# Reading a nanobody's interface with a Weeksellaceae peptidase

The starting design is a 121-residue nanobody (VHH) with no confidently modelled position on its target, a peptidase from Weeksellaceae, or possibly one domain of it. All structures and outcomes here are model predictions, untested by experiment.

Target sequence: MSTHLYIATAKKQYGKLAKGMFVEITIRNASRPPTQKEVLEAINEKYGDKTAVNGLSLSNFDIAKQ

Starting nanobody: QVQLQESGGGLVQAGGSLRLSCAASGRIPNTAILGWFRQAPGTEREFVAAIKWSDGSAYYADSVKGRFTISIDKAKNTVYLQMNSLKPEDTAVYYCAARLRYSNGRARIYWGQGTQVTVSS

Folding the sequences together gives this model.
Amino acid sequence: MSTHLYIATAKKQYGKLAKGMFVEITIRNASRPPTQKEVLEAINEKYGDKTAVNGLSLSNFDIAKQ
Amino acid sequence: QVQLQESGGGLVQAGGSLRLSCAASGRIPNTAILGWFRQAPGTEREFVAAIKWSDGSAYYADSVKGRFTISIDKAKNTVYLQMNSLKPEDTAVYYCAARLRYSNGRARIYWGQGTQVTVSS
Repeated sequence: MSTHLYIATAKKQYGKLAKGMFVEITIRNASRPPTQKEVLEAINEKYGDKTAVNGLSLSNFDIAKQ
Repeated sequence: QVQLQESGGGLVQAGGSLRLSCAASGRIPNTAILGWFRQAPGTEREFVAAIKWSDGSAYYADSVKGRFTISIDKAKNTVYLQMNSLKPEDTAVYYCAARLRYSNGRARIYWGQGTQVTVSS
């Protein structure tokens, strides 16, 4: 079974989301990049609810595979 | 390969100051973002501050704006966190982290081992 790590980094300040904030996201049993929902959920889990609000698109993040 | 070593933590009274240092071993590319994070017992790790290695542009969590200053010294391969007007709520293990971005499109995060900051009332 495969595990793939991605790093999402905020490109801009948007509400409580600080530019430069980064989070690791684990994708299990697939080699696809994380979805928007997965990125927002990972940020909010790491940094607290409403840090990444639903209005943020995936383009607000630099997403790179580790 | 980058190794990060934090220092400067300790016990300090409320209202006091501490300066944290994070020395990097290994080359830090200009695309890197370095930062400080903290974790108190029973909580999730919290973003504190980040700085672009290239130009020193700094970004802060709202909870520390005006009290903390992140800075870099490229000659010493070091990032600093000056913490002023400390509150008991700042008590945590503070971690240095570096996100490196490589030309092949990949990234890595390197973490330090952490340094304890305890602010007594």

Residues are numbered sequentially along each chain, without an antibody numbering scheme. Each variant makes one change to the binder and is compared with the parent sequence, the best design so far.

## Lysine 52 to phenylalanine

What is your call on lysine 52 to phenylalanine in CDR2: keep, cut, or indifferent?

Prediction: Keep; binding improves. The binder now has a defined pose, with Phe52 against target Lys19 and Gly20. A flat ring probably suits the exposed backbone at glycine, and removing a positive charge beside the target's lysine may also help. This variant becomes the parent sequence.

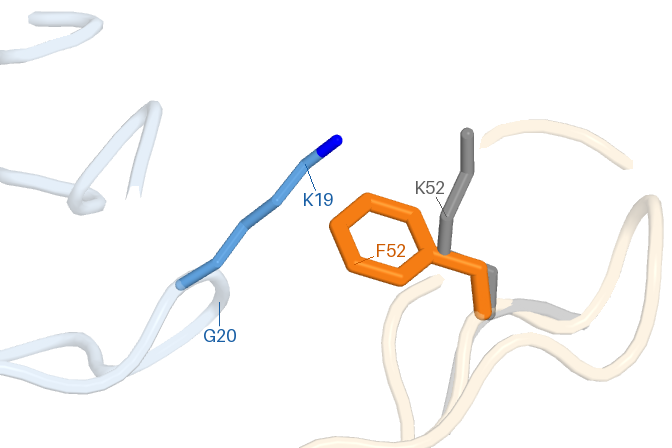
Lysine 52 to phenylalanine near target Lys19 and Gly20, with the old side chain gray, the new one orange and target residues blue. Here and below, any dashes link polar atoms that lie close in one sampled model; the discussion ignores those that don't recur across predictions.

## Isoleucine 109 to leucine

If CDR3 carries the change isoleucine 109 to leucine, does binding get stronger?

Prediction: No, it stays about the same. Ile109 rests on target Ile7, Phe22 and Glu24, while leucine reaches only the last two. This largely hydrophobic strand surface seems to tolerate a different branching pattern. Isoleucine stays.

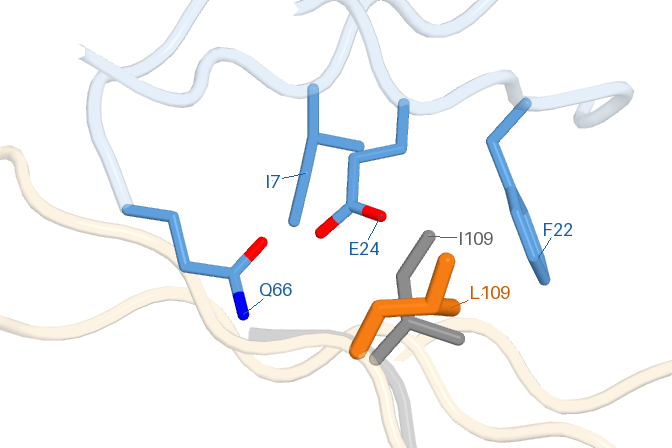
Isoleucine 109 to leucine, with target Ile7, Phe22, Glu24 and Gln66.

## Alanine 50 to glutamate

Does alanine 50 to glutamate in CDR2 help or hurt?

Prediction: It hurts badly. Ala50 lies against target Gly20, and with glutamate the model cannot place the binder reliably. A spot that fits a methyl group probably lacks room for a longer, charged side chain. Alanine stays.

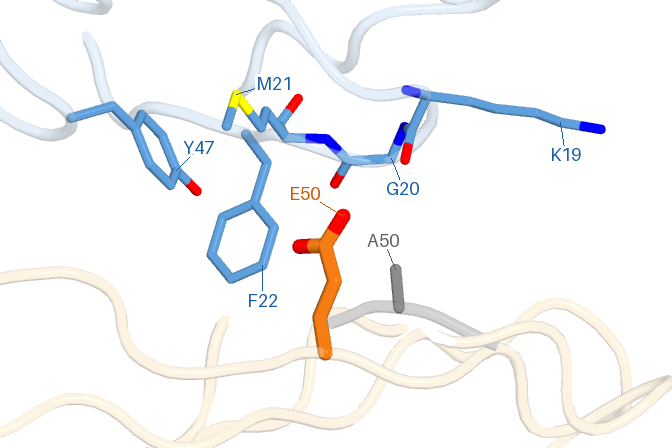
Alanine 50 to glutamate, with target Lys19, Gly20, Met21, Phe22 and Tyr47.

## Isoleucine 109 to histidine

Keep, cut, or indifferent: isoleucine 109 to histidine?

Prediction: Cut; binding worsens sharply. Isoleucine's contacts with target Ile7, Phe22 and Glu24 give way to an uncertain pose. Unlike leucine, histidine brings a polar, rigid ring, which likely fits this greasy patch poorly.

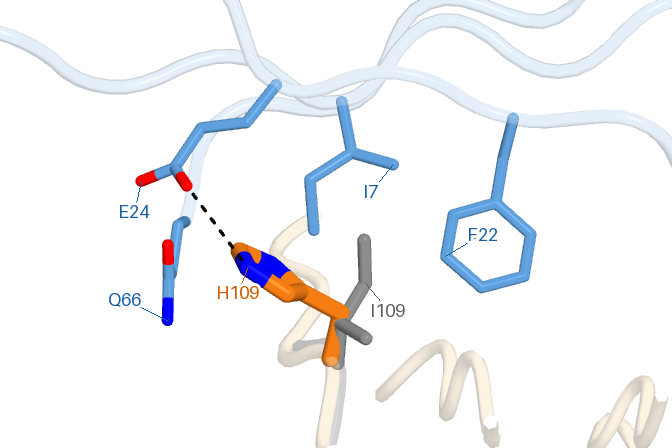
Isoleucine 109 to histidine, with target Ile7, Phe22, Glu24 and Gln66.

## Tyrosine 59 to methionine

With tyrosine 59 to methionine in CDR2, does the binder hold its target more tightly?

Prediction: Yes, much more tightly. Tyr59 touches target Lys19, whereas Met59 settles against Ala18, Gly20 and Met21. In the binder's framework, the Arg45 backbone gains a hydrogen bond to target Lys46, and Phe47 forms a backbone-to-backbone bond with the same residue. Binder Arg99 loses its salt bridge to target Asp62.

Flexible methionine may follow the target's loop and strand more closely, letting the whole nanobody reseat. This variant becomes the parent sequence.

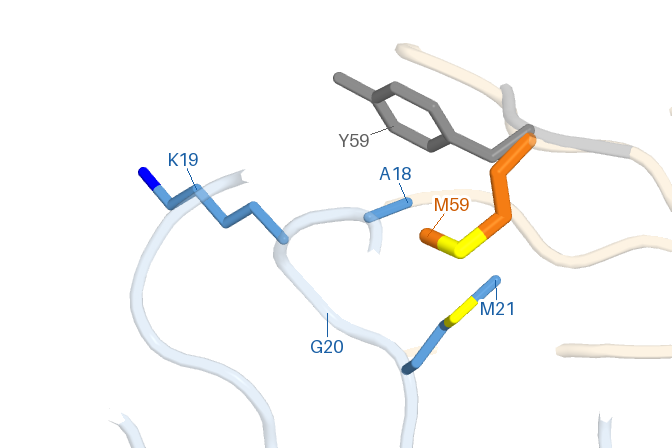
Tyrosine 59 to methionine, with the old binder laid onto the new pose near target Ala18, Lys19, Gly20 and Met21.

## Phenylalanine 52 to tyrosine

Does phenylalanine 52 to tyrosine help or hurt?

Prediction: It hurts a great deal. Tyrosine preserves the packing on target Lys19 and Gly20 and even adds a hydrogen bond to the Gly20 backbone, while binder Arg45 loses its bond to target Lys46. These contacts do not readily explain so large a drop, though accommodating the hydroxyl may carry a cost. Phenylalanine stays.

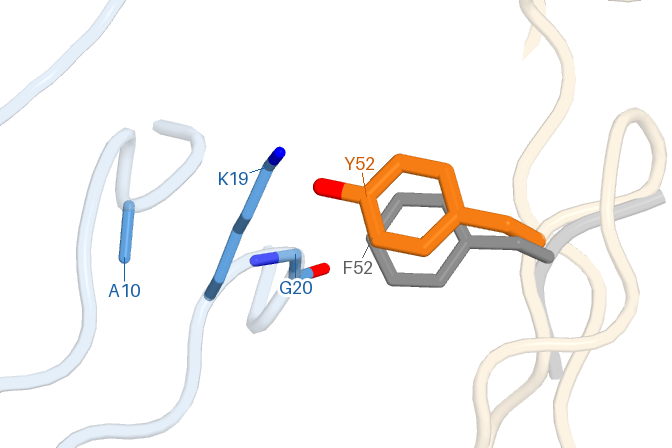
Phenylalanine 52 to tyrosine, with target Ala10, Lys19 and Gly20.

## Isoleucine 33 to leucine

What is your call on isoleucine 33 to leucine in CDR1: keep, cut, or indifferent?

Prediction: Cut; binding is far weaker. Ile33 sits on target Gly20 and Phe22, but leucine leaves the binder without a dependable pose. The two are equal in size and similarly hydrophobic, so isoleucine's branch next to the backbone probably matters.

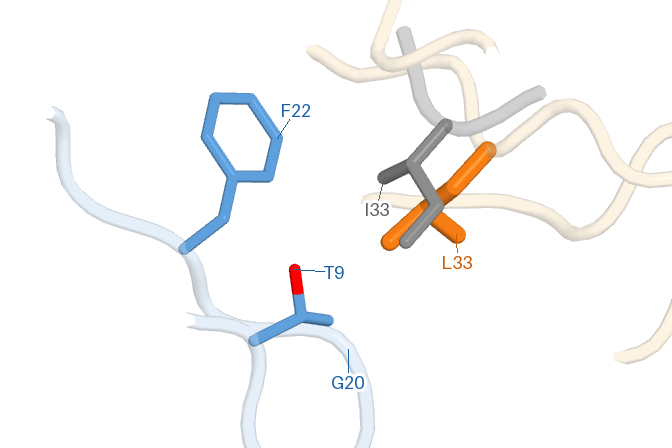
Isoleucine 33 to leucine, with target Thr9, Gly20 and Phe22.

## Arginine 101 to serine

If CDR3 carries arginine 101 to serine, does binding strengthen?

Prediction: No, it is roughly unchanged. Arg101 forms a salt bridge with target Asp62 and touches Ala64; serine makes no lasting contact. Binder Arg99 gains packing on target Thr9, which may compensate, or the salt bridge may simply be worth little. The parent sequence keeps arginine.

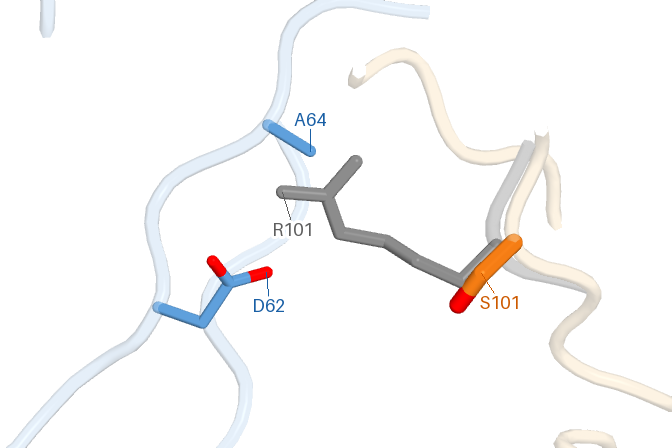
Arginine 101 to serine, with target Asp62 and Ala64.

## Glycine 105 to methionine

Does glycine 105 to methionine in CDR3 help or hurt?

Prediction: It hurts. Gly105 only grazes target Ala64 and Lys65. Met105 makes a backbone-to-backbone hydrogen bond with Lys65, and binder Arg106 also bonds to that backbone, while binder Arg101 leaves target Ala64. The contacts offer no clear reason for the decline; the loop may need glycine's flexibility. Glycine stays.

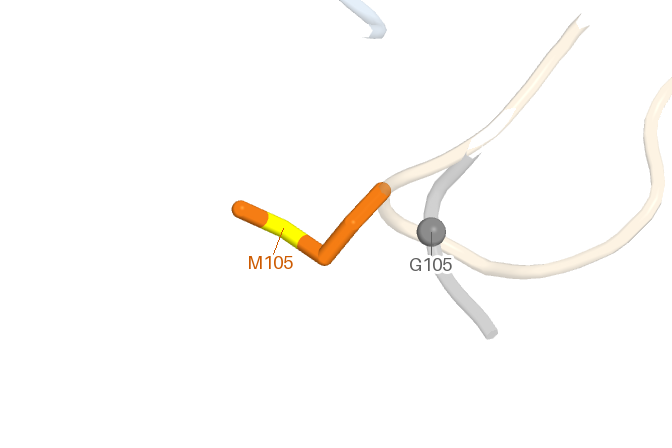
Glycine 105 to methionine, with no target residue close enough to be drawn.

## Alanine 107 to glutamate

Keep, cut, or indifferent: alanine 107 to glutamate in CDR3?

Prediction: Cut; binding falls steeply. Ala107 touches target Ile7 and pairs its backbone with that of target Lys65. With glutamate, no reliable pose emerges. Backbone pairing holds the chains close, probably leaving little space for a larger side chain, especially a charged one.

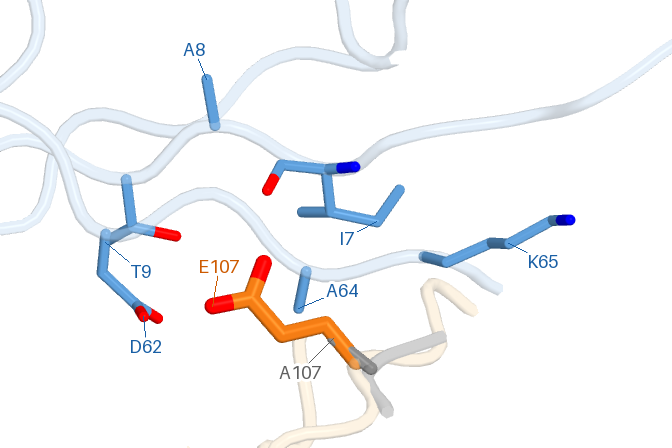
Alanine 107 to glutamate, laid onto the earlier design's pose, with target Ile7, Ala8, Thr9, Asp62, Ala64 and Lys65.

## Arginine 101 to tyrosine

Does binding get stronger with arginine 101 to tyrosine?

Prediction: No, it gets much weaker. The binder's placement becomes uncertain, along with the contacts arginine makes to target Asp62 and Ala64. Serine gives up those contacts harmlessly, so the likelier problem is the bulky, rigid ring. Arginine stays.

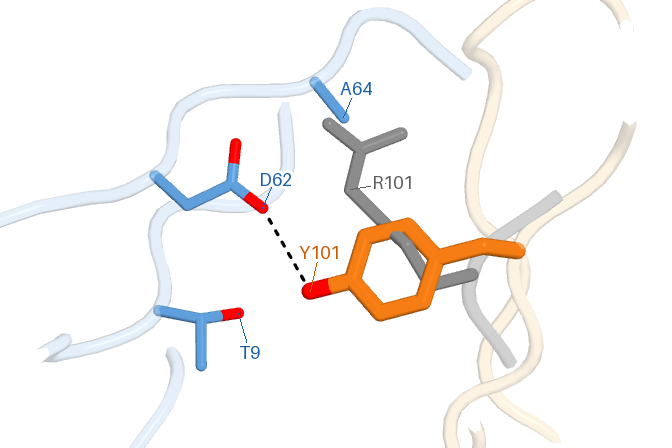
Arginine 101 to tyrosine, with target Thr9, Asp62 and Ala64.

## Isoleucine 109 to valine

Does isoleucine 109 to valine help or hurt?

Prediction: It helps. Though one carbon smaller, valine still meets target Ile7, Phe22 and Glu24. Binder Trp111 gains a hydrogen bond to target Glu24, while binder Arg45 loses its bond to target Lys46. The shorter side chain may let this end of CDR3 nestle closer. This variant becomes the parent sequence.

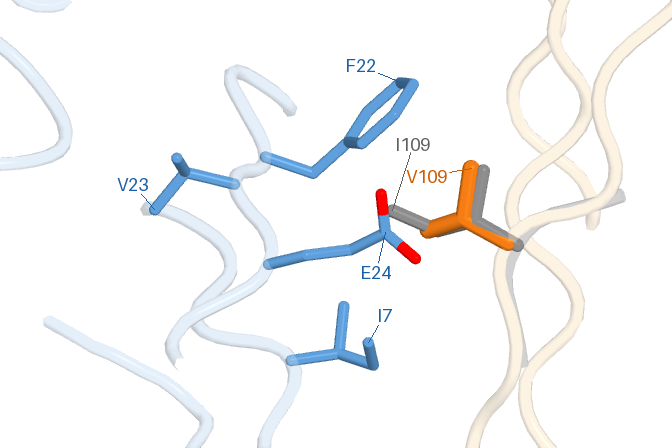
Isoleucine 109 to valine, with target Ile7, Phe22, Val23 and Glu24.

## Isoleucine 33 to leucine, alongside Val109

Now that the binder has Val109, is isoleucine 33 to leucine a keep, a cut, or indifferent?

Prediction: Cut; binding worsens greatly. Once again, replacing the isoleucine on target Gly20 and Phe22 leaves the pose unresolved. The same result in both backgrounds supports a local need for isoleucine's shape.

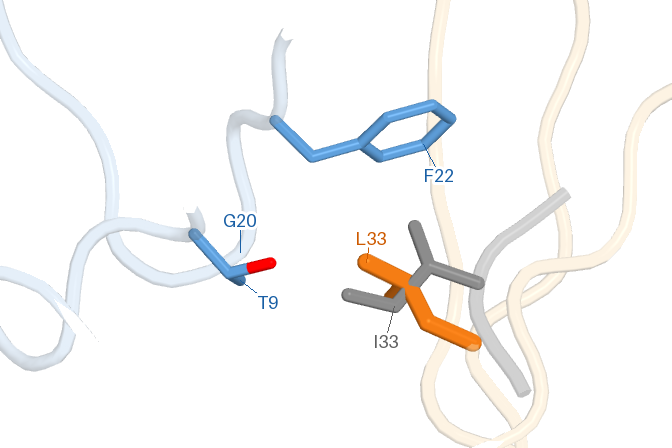
Isoleucine 33 to leucine, with target Thr9, Gly20 and Phe22.

## Alanine 107 to valine

If the binder carries alanine 107 to valine, does it bind more strongly?

Prediction: No, far less strongly. Alanine packs against target Ile7 and bonds to the target Lys65 backbone, but the valine variant cannot be placed with confidence. Since uncharged valine fares badly just as glutamate does, size is the likely limit. Alanine stays.

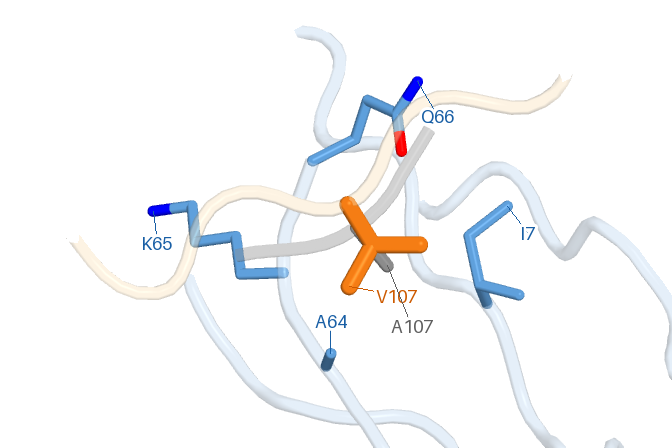
Alanine 107 to valine, with target Ile7, Ala64, Lys65 and Gln66.

## Valine 109 to glycine

Does valine 109 to glycine help or hurt?

Prediction: It hurts severely. Glycine removes the side chain that covers target Ile7, Phe22 and Glu24, and the pose is no longer well defined. Going this small probably leaves a gap and loosens the backbone. Valine stays.

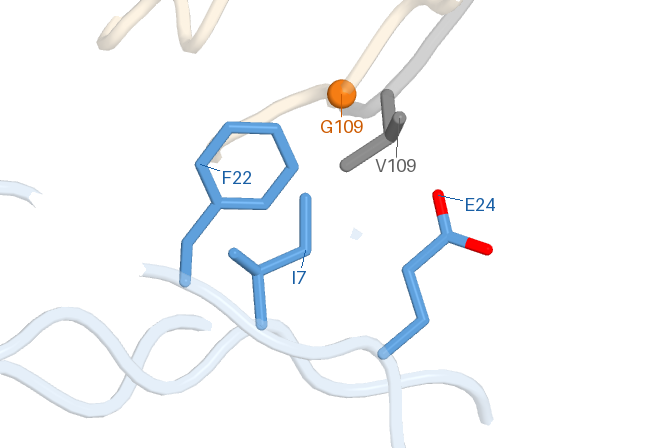
Valine 109 to glycine, with target Ile7, Phe22 and Glu24.

## Phenylalanine 52 to serine

What is your call on phenylalanine 52 to serine: keep, cut, or indifferent?

Prediction: Cut; binding drops a long way. Where the ring lies across target Lys19 and Gly20, serine keeps no consistent contact. Together with the lysine and tyrosine results, this suggests a preference for a large, wholly nonpolar side chain.

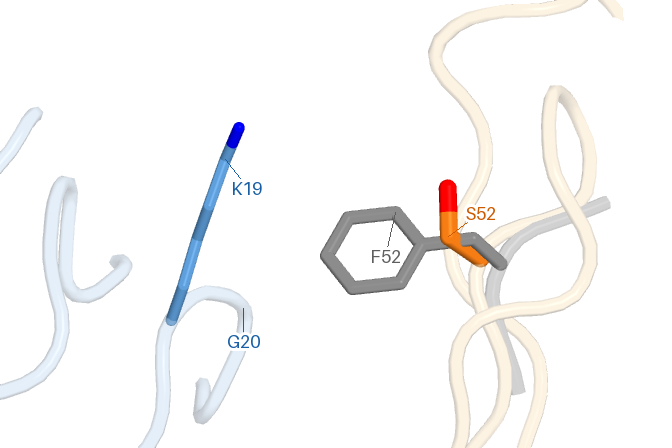
Phenylalanine 52 to serine, with target Lys19 and Gly20.

## Isoleucine 33 to tyrosine

Does isoleucine 33 to tyrosine make binding stronger?

Prediction: No, it makes it much weaker. Isoleucine's packing on target Gly20 and Phe22 gives way to an unsettled pose. A site that rejects even leucine is probably too particular in shape for a large ring. Isoleucine stays.

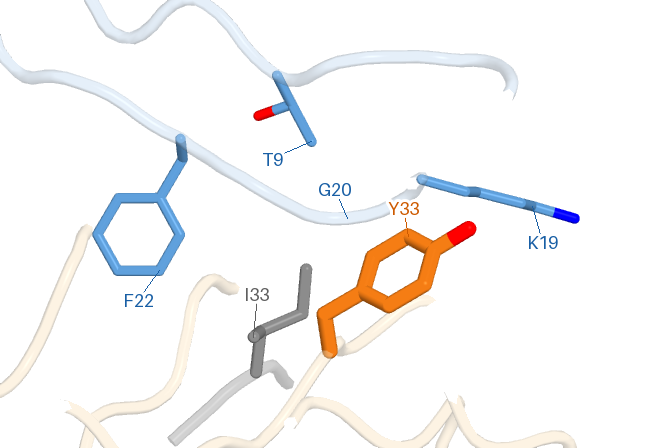
Isoleucine 33 to tyrosine, with target Thr9, Lys19, Gly20 and Phe22.

## Arginine 108 to lysine

Does arginine 108 to lysine in CDR3 help or hurt?

Prediction: Neither. Both side chains lie against Gln66, the last residue of the target sequence. Both are long, flexible and positive, and arginine's particular head group seems unnecessary. The parent sequence keeps arginine.

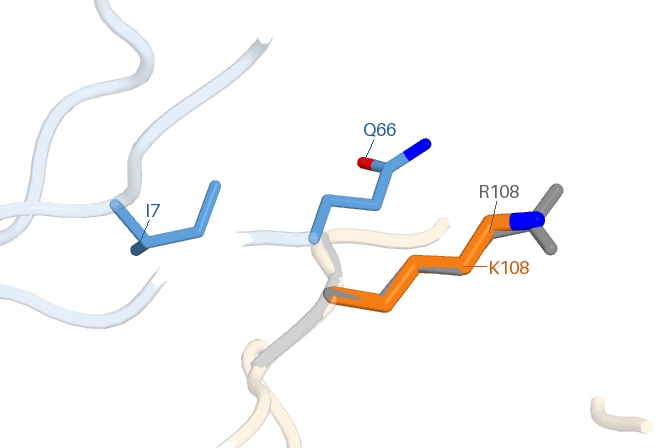
Arginine 108 to lysine, with target Ile7 and Gln66.

## Arginine 108 to tyrosine

Keep, cut, or indifferent: arginine 108 to tyrosine?

Prediction: Cut; binding is much poorer. Arginine rests on target Gln66, whereas tyrosine yields no trustworthy pose. Lysine's tolerance suggests a need for positive charge, flexibility or both, which these variants cannot separate.

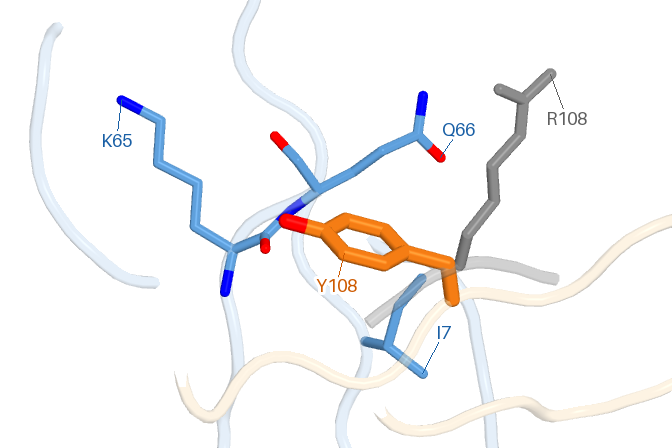
Arginine 108 to tyrosine, laid onto the earlier design's pose, with target Ile7, Lys65 and Gln66.

## The resulting design

The best design carries lysine 52 to phenylalanine, tyrosine 59 to methionine and isoleucine 109 to valine. It has a confidently modelled interface and is predicted to bind far better than the start.

Final nanobody: QVQLQESGGGLVQAGGSLRLSCAASGRIPNTAILGWFRQAPGTEREFVAAIFWSDGSAMYADSVKGRFTISIDKAKNTVYLQMNSLKPEDTAVYYCAARLRYSNGRARVYWGQGTQVTVSS

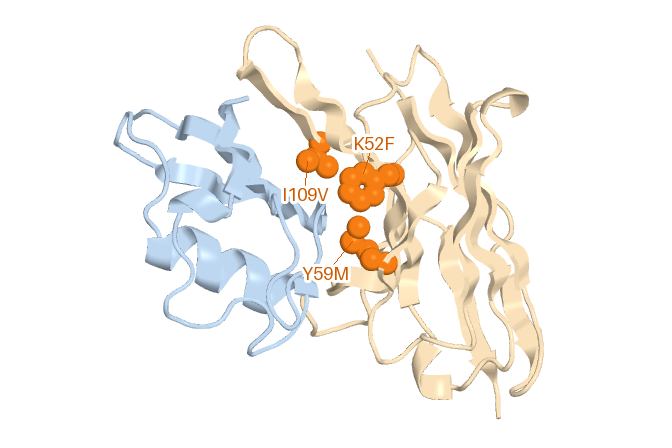
The whole final complex, with the target pale blue, the binder pale orange and side chains that differ from the start as orange spheres.

## What this target wants from a binder

The predictions favor closely fitted nonpolar side chains over the target's strands and adjoining loop. Around target Gly20, that means binder Ile33, a small Ala50, the plain ring of Phe52 and a flexible Met59. Over target Ile7 and Phe22, position 109 prefers a branched hydrocarbon, with valine ahead of isoleucine and leucine.

Along the target's final residues, the predictions favor glycine at binder position 105, alanine at 107 for close backbone pairing with target Lys65, and arginine or lysine at 108. Binder Arg101's salt bridge appears dispensable. Binder Phe37 and Phe47 contact the target's helix at Lys46 and Tyr47, and binder Arg99 and Trp111 hydrogen-bond to target Thr9 and Glu24 respectively, though no variant changes these residues.

The changes predicted to be costly are glutamate at binder position 50, larger residues at 105 or 107, leucine or tyrosine at 33, polar replacements at 52, tyrosine at 101 or 108, and histidine or glycine at 109. An added hydrogen bond does not guarantee a gain here, where fit appears to matter more.